# Antibody Fv variants against a DUF6898 protein

The target is a DUF6898 domain-containing protein from Rhodospirillales.

Target sequence: MRHQGYILEFHQVGSYVKVSAFDPVTLTEVSTMGPANLSQAELGRLAIRKLEFVLARQNADSAGGTPGERK

Starting Fv, with heavy (H:) and light (L:) chains each numbered sequentially: VH: EVQLVQSGAEVKKPGESLKISCKGSGYSSTNFVNGWVRQMPGKGLEWMGDIFSDDGFITYSEKFKVQVTISADKSISTAYLQWSSLKASDTAMYYCARIDFYSPDDNSAQFAYWGQGTLVTVSS VL: DIVMTQTPLSLSVTPGQPASISCRSSQSLQDSNGNIYLHWYLQKPGQSPQLLIYKASNRASGVPDRFSGSGSGTDFTLKISRVEAEDVGVYYCSQSLKLPITFGQGTKVEIK

This is the structural model for those sequences.
Amino acid sequence: MRHQGYILEFHQVGSYVKVSAFDPVTLTEVSTMGPANLSQAELGRLAIRKLEFVLARQNADSAGGTPGERK
Amino acid sequence: EVQLVQSGAEVKKPGESLKISCKGSGYSSTNFVNGWVRQMPGKGLEWMGDIFSDDGFITYSEKFKVQVTISADKSISTAYLQWSSLKASDTAMYYCARIDFYSPDDNSAQFAYWGQGTLVTVSS
Amino acid sequence: DIVMTQTPLSLSVTPGQPASISCRSSQSLQDSNGNIYLHWYLQKPGQSPQLLIYKASNRASGVPDRFSGSGSGTDFTLKISRVEAEDVGVYYCSQSLKLPITFGQGTKVEIK
């Protein structure tokens, strides 16, 4: 599933959902878990927020060096 | 190896506040799913709720929803359970437990790691 | 809420003999993919609970092979092939399929 240029994957694990977000430009991938009773839009927002935090740190690193490791 | 260390035993009076902690170590990531489990004297295990450290979402058991506050500080891998006004009926052992977040092949939301417990005694 | 019912609630076993604990859920613990959300925990005297079996039949790290889990749907069994003194404590089944997370009442295992 594409959302704002990111790829989202949702995997329900009983009472929880694992959500992965991938940025195909930077090849950065993050995942997180949320409760299964959240909407898909809310769960996607969890993963995108985490991804954007990691991307912001990569941008801060680009001024002085190589890209950082994935978080 | 993941380890969960809880804050020490507490002896309190009714009406006092309390915040107990559960610190994890051995993680390569700052995110975690932390559950709190109550065991009343001589009784079984009761799930109180979970916190998802990444975004701070909290799921409460209906029984505990208005009685306690769950929180976390993911920068130090620590989850908290707190009461604004303790009652004698809050006397119990409180365990933290965490789901094995980074084991995708075997993850069925089981509590793989447990703290040593914090005994809270509230005497009138 | 998914109700978890254990039988027996107490079990006194001669050392070296087998033990069997039943856990029944009020609804199926399998999802549409066949994954099972039933787990067993052991609480030894004076200790915190520890994960023993996850996904009905998988032993947690460091758990001896005398422990085995089986079952599907709503009916699950924990077996100890030969009970040892270190196996005393209270055994809990638990489900993680739906919130709230729930536990069985516990089965106390003692050495006779």

All structures here are predicted, and every change in binding is computed from them rather than measured.

## Step 1: H:T59I

Bearing the H:T59I edit, the binder is predicted to bind about as strongly as the starting design. H:Thr59, in CDR-H2, rests against target Pro35, and isoleucine does the same, so the extra hydrophobicity seems to add little. Elsewhere, the backbone of L:Lys98 gains a hydrogen bond to target Ser15. The starting design remains the running best.

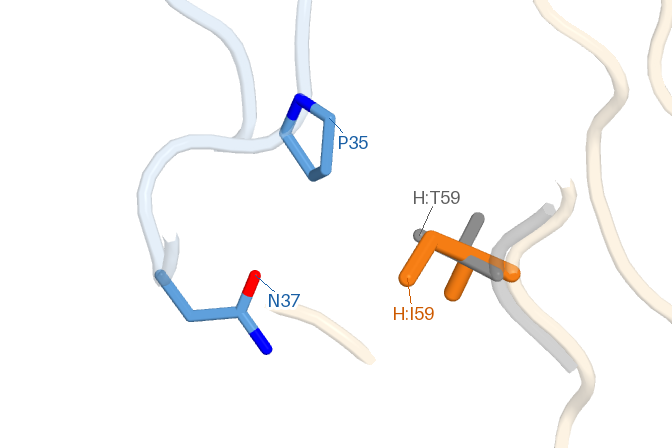
H:T59I beside target Pro35 and Asn37, with the old side chain gray, the new one orange and target residues blue. Here and below, any dashes link polar atoms that lie close in one sampled model; a bond that most other predictions lack is treated as absent in the text.

## Step 2: H:D55N

For H:D55N, the affinity prediction points up. In CDR-H2, H:Asp55 lies against the target's helical Leu46. Asparagine keeps that contact and adds hydrogen bonds to target Thr32 and the backbone of Met33. Unlike a carboxylate, its amide can donate hydrogen bonds, and a neutral group probably sits more comfortably beside leucine.

The L:Lys98 bond to target Ser15 appears again, but it brought no evident benefit in step 1. H:D55N is carried forward.

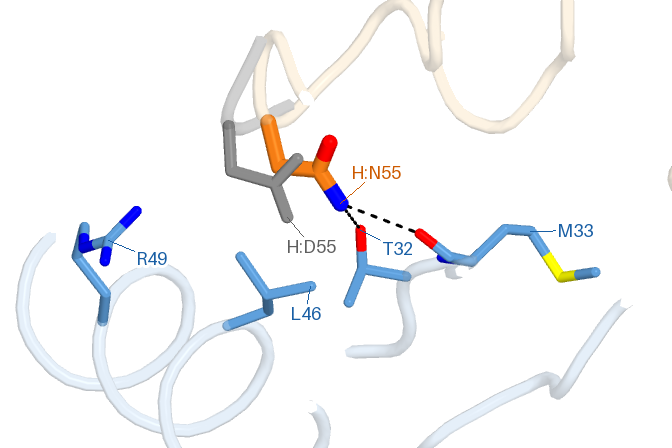
H:D55N with target Thr32, Met33, Leu46 and Arg49.

## Step 3: H:F57Y

H:F57Y gives what is predicted to be a better binder than the running best. Both phenylalanine and tyrosine at this CDR-H2 position lean on target Pro35 and Leu38. The added hydroxyl may suit a partly exposed site, but the unchanged contacts do not explain the gain. The running best now carries H:D55N/H:F57Y.

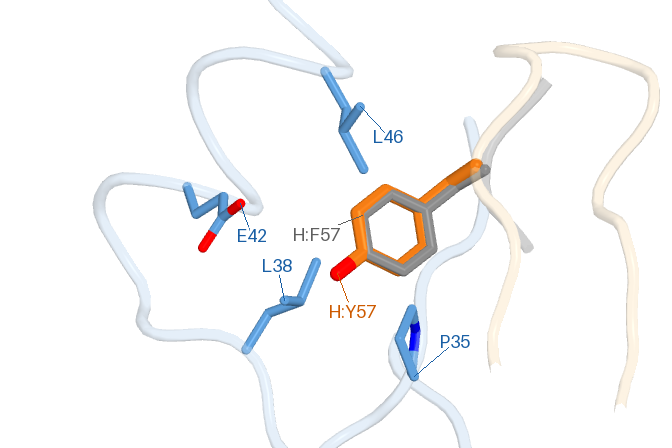
H:F57Y near target Pro35, Leu38, Glu42 and Leu46.

## Step 4: H:T30I

If you make H:T30I, predicted binding stays about where it is. Neither threonine nor isoleucine at this CDR-H1 position makes a lasting contact with the target, so the more hydrophobic side chain apparently has no target surface to bury. The edit is not kept.

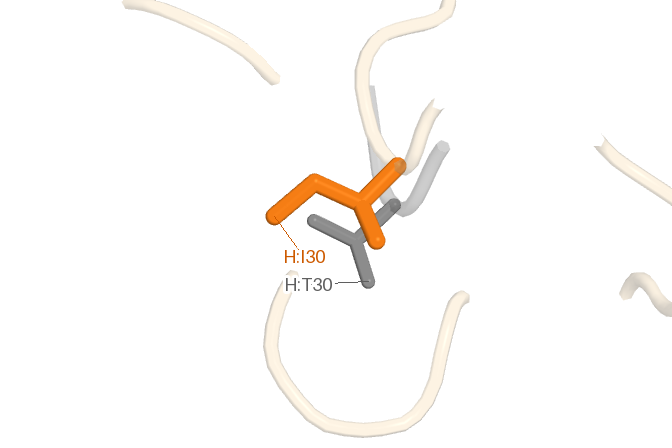
H:T30I, with no target residue close enough to draw.

## Step 5: L:I36T

With L:I36T installed, the binder is expected to be roughly equivalent to the running best. This is the reverse exchange, from hydrophobic to polar, in CDR-L1. Although the neighboring L:Tyr37 meets target Val13 and Gly14, neither side chain at position 36 engages the target consistently. L:Ile36 stays.

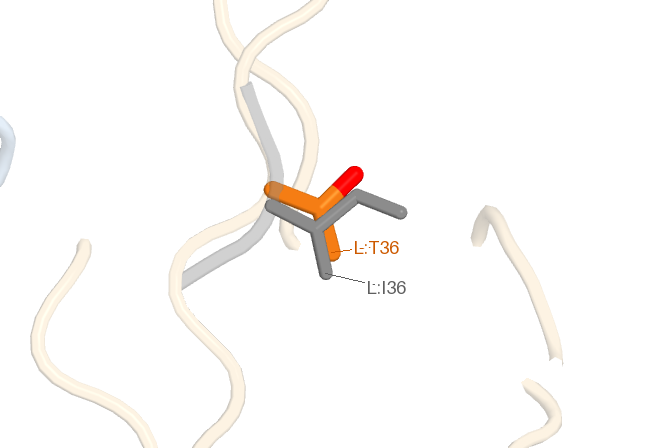
L:I36T, with no target residue near enough to show.

## Step 6: H:Y102K

Bearing H:Y102K, the binder holds the target with essentially unchanged strength in the model. H:Tyr102, in CDR-H3, only grazes target Met33, and lysine finds no regular partner. The ring seems to contribute little, and the new charge forms no salt bridge with the target. The running best stands.

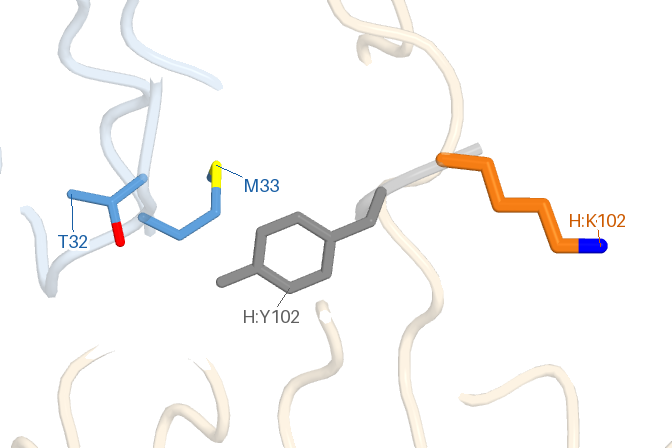
H:Y102K with target Thr32 and Met33.

## Step 7: L:L99I

For L:L99I, the affinity prediction is about flat. L:Leu99, in CDR-L3, contacts target Ser15, Tyr16 and Pro35. Isoleucine, which branches closer to the backbone, keeps Pro35 and trades the other two for Asn37. Meanwhile, L:Ile101 gains contact with target Tyr16, and L:Lys98 loses its bond to Ser15. These gains and losses plausibly cancel, and leucine is retained.

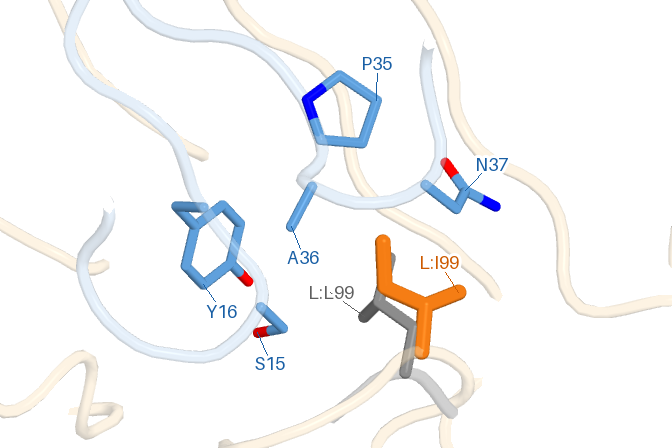
L:L99I among target Ser15, Tyr16, Pro35, Ala36 and Asn37.

## Step 8: H:A109N

H:A109N leaves the binder predicted to be on par with the running best. H:Ala109, in CDR-H3, touches target Tyr16. Asparagine keeps this contact, reaches target Val13, and hydrogen-bonds to the Val13 backbone and to Ser15. H:Asn107 also gains a hydrogen bond to target His11.

Against that, H:Asp50 loses its packing with target Tyr16, and L:Lys98 its bond to Ser15. Those losses, together with the cost of stripping water from polar groups, may offset the new bonds. The edit is set aside.

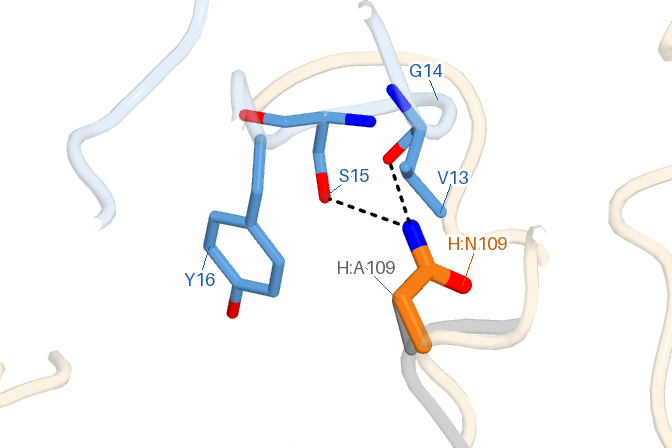
H:A109N beside target Val13, Gly14, Ser15 and Tyr16.

## Step 9: H:Y57A

If you make H:Y57A, computed binding hardly moves. The tyrosine ring lies against target Pro35 and Leu38, whereas alanine merely brushes Pro35 and Leu46. A ring therefore appears dispensable here. Since alanine matches tyrosine while phenylalanine ranked below it, packing alone cannot account for the preferences at this position. H:Tyr57 stays.

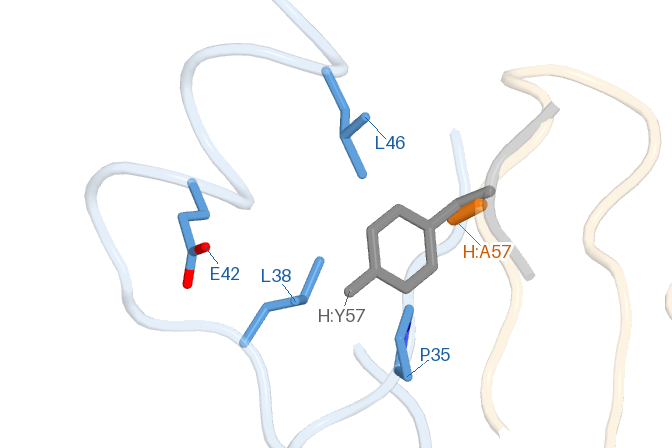
H:Y57A with target Pro35, Leu38, Glu42 and Leu46.

## Step 10: H:F101W

With H:F101W installed, the model expects a comparable binder. H:Phe101, in CDR-H3, spans target Tyr16 and Met33. The larger indole keeps Met33 but contacts Thr32 in place of Tyr16. The added bulk seems to shift the contact patch without improving it, and phenylalanine is retained.

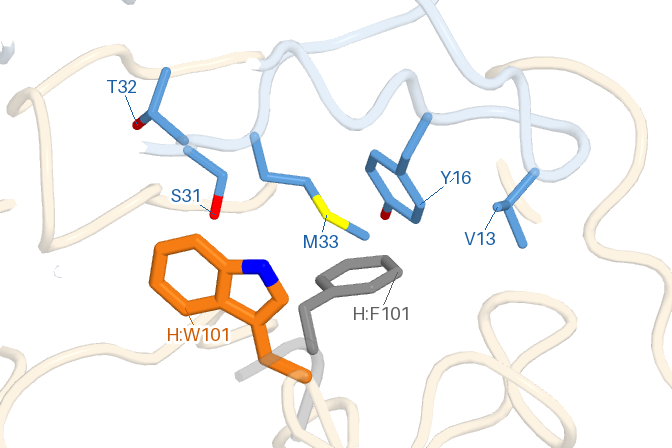
H:F101W near target Val13, Tyr16, Ser31, Thr32 and Met33.

## Step 11: H:Y57R

Bearing H:Y57R, the binder is predicted to bind less strongly than the running best. Arginine preserves tyrosine's contacts with target Pro35 and Leu38 and adds a salt bridge to Glu42, so the contacts alone do not explain the decline.

Because alanine is tolerated, the loss of the ring is an unlikely cause. Holding a flexible, charged side chain against nonpolar residues may cost more than the salt bridge returns. The edit is dropped.

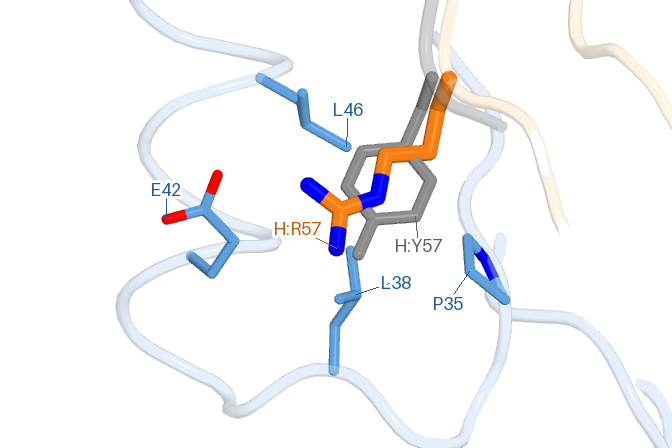
H:Y57R beside target Pro35, Leu38, Glu42 and Leu46.

## Step 12: H:D54E

For H:D54E, the affinity prediction points down. H:Asp54, in CDR-H2, hydrogen-bonds to target Thr32 and sits against the helical Lys50, forming a salt bridge. Glutamate keeps all of this, and H:Val33 gains contact with target Tyr16.

No lost contact accounts for the result. One possibility is that the longer side chain must adopt a less favorable shape to reach the same partners. Aspartate stays.

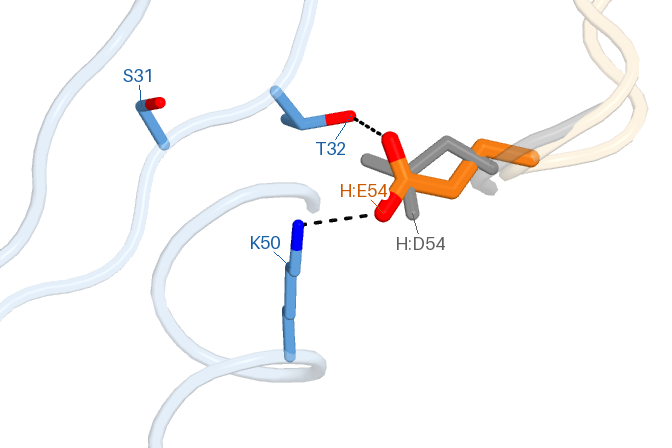
H:D54E with target Ser31, Thr32 and Lys50.

## Step 13: L:K98Q

L:K98Q yields a binder expected to be about level with the running best. Lysine and glutamine at this CDR-L3 position both hydrogen-bond to target Ser15 through their backbone. The edit leaves those atoms intact, which probably explains why it matters so little. It is not carried forward.

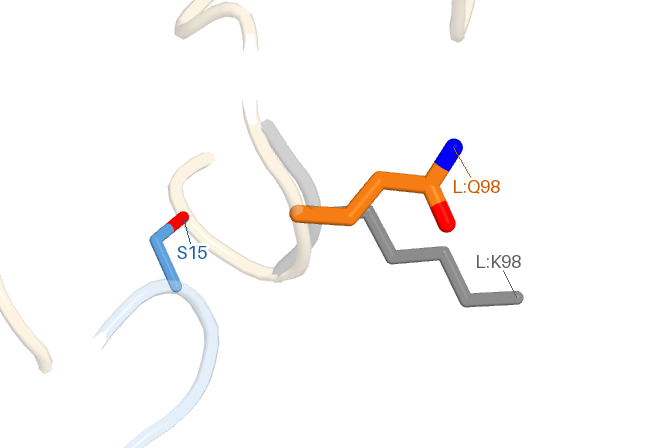
L:K98Q next to target Ser15.

## Step 14: H:F32S

If you make H:F32S, predicted binding goes up. Neither phenylalanine nor serine at this CDR-H1 position holds a contact with the target, but both neighbors gain one. H:Asn31 hydrogen-bonds to target Ser31, and H:Val33 settles against target Tyr16.

The effect is presumably indirect: removing a bulky ring may let the loop fit more closely against the target's strands. The edit joins the running best.

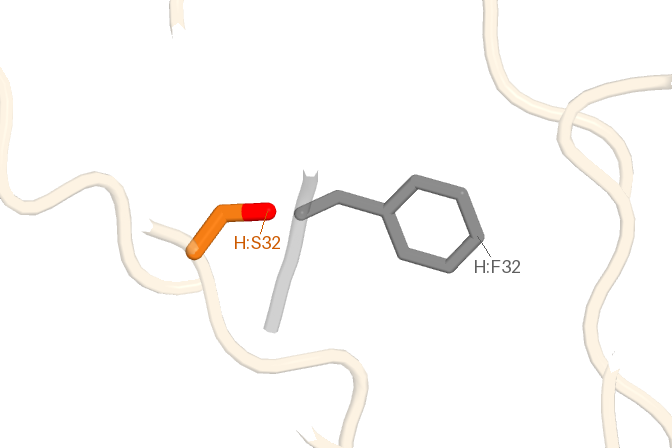
H:F32S, with no target residue within drawing distance.

## Step 15: H:F52M

With H:F52M installed, the binder is predicted to be roughly equivalent to the running best. H:Phe52, in CDR-H2, covers target Tyr16, Met33, Gly34 and Pro35, and methionine reaches the same residues. L:Ile101 also gains contact with target Tyr16. This suggests that a flexible nonpolar chain can cover the patch as well as a ring does. Phenylalanine is retained.

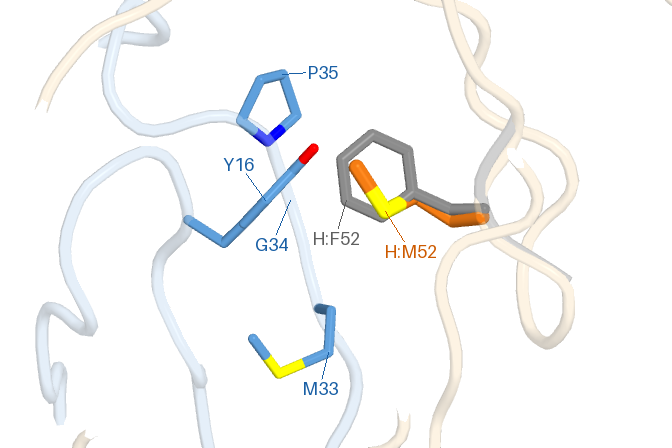
H:F52M against target Tyr16, Met33, Gly34 and Pro35.

## The final design

The best design overall carries H:F32S/H:D55N/H:F57Y. It is predicted to bind far better than the starting design, and its interface is modelled with confidence.

Final sequence: VH: EVQLVQSGAEVKKPGESLKISCKGSGYSSTNSVNGWVRQMPGKGLEWMGDIFSDNGYITYSEKFKVQVTISADKSISTAYLQWSSLKASDTAMYYCARIDFYSPDDNSAQFAYWGQGTLVTVSS VL: DIVMTQTPLSLSVTPGQPASISCRSSQSLQDSNGNIYLHWYLQKPGQSPQLLIYKASNRASGVPDRFSGSGSGTDFTLKISRVEAEDVGVYYCSQSLKLPITFGQGTKVEIK

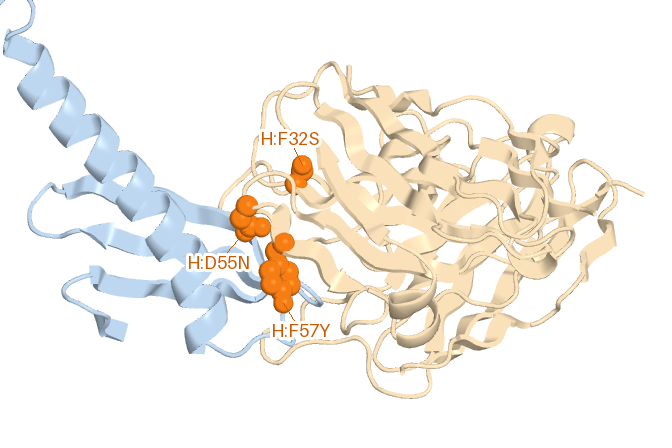
The final complex, with the target pale blue, the binder pale orange and the side chains changed by H:F32S/H:D55N/H:F57Y as orange spheres.

## What this target wants from a binder

The predictions favor nonpolar cover over target Tyr16 and the strand from Met33 to Pro35. H:Phe52 and H:Phe101 supply much of it, with H:Val33, H:Ile99 and H:Ala109 gathered around Tyr16 and H:Asp50 hydrogen-bonding to it. Methionine at H:52 and tryptophan at H:101 are each tolerated, without a gain.

Near target Thr32, Leu46 and Lys50, they favor short polar side chains: aspartate over glutamate at H:54, and neutral asparagine over aspartate at H:55. At H:57, tyrosine ranks above phenylalanine and arginine, though alanine does about as well. At H:32, small serine is preferred to phenylalanine, apparently because it helps its neighbors reach the target.

The light chain holds the target from Val13 to Ser15 through L:Tyr37, L:Leu99 and the backbones of L:Ser96, L:Leu97 and L:Lys98. The side-chain edits tried in this region make little predicted difference.

The predictions argue against lengthening the acid at H:54, placing arginine at H:57, or restoring aspartate at H:55 or phenylalanine at H:32. They also caution against judging an edit by its new contacts alone, since neither the hydrogen bonds of H:Asn109 nor the salt bridge of H:Arg57 comes with better computed binding.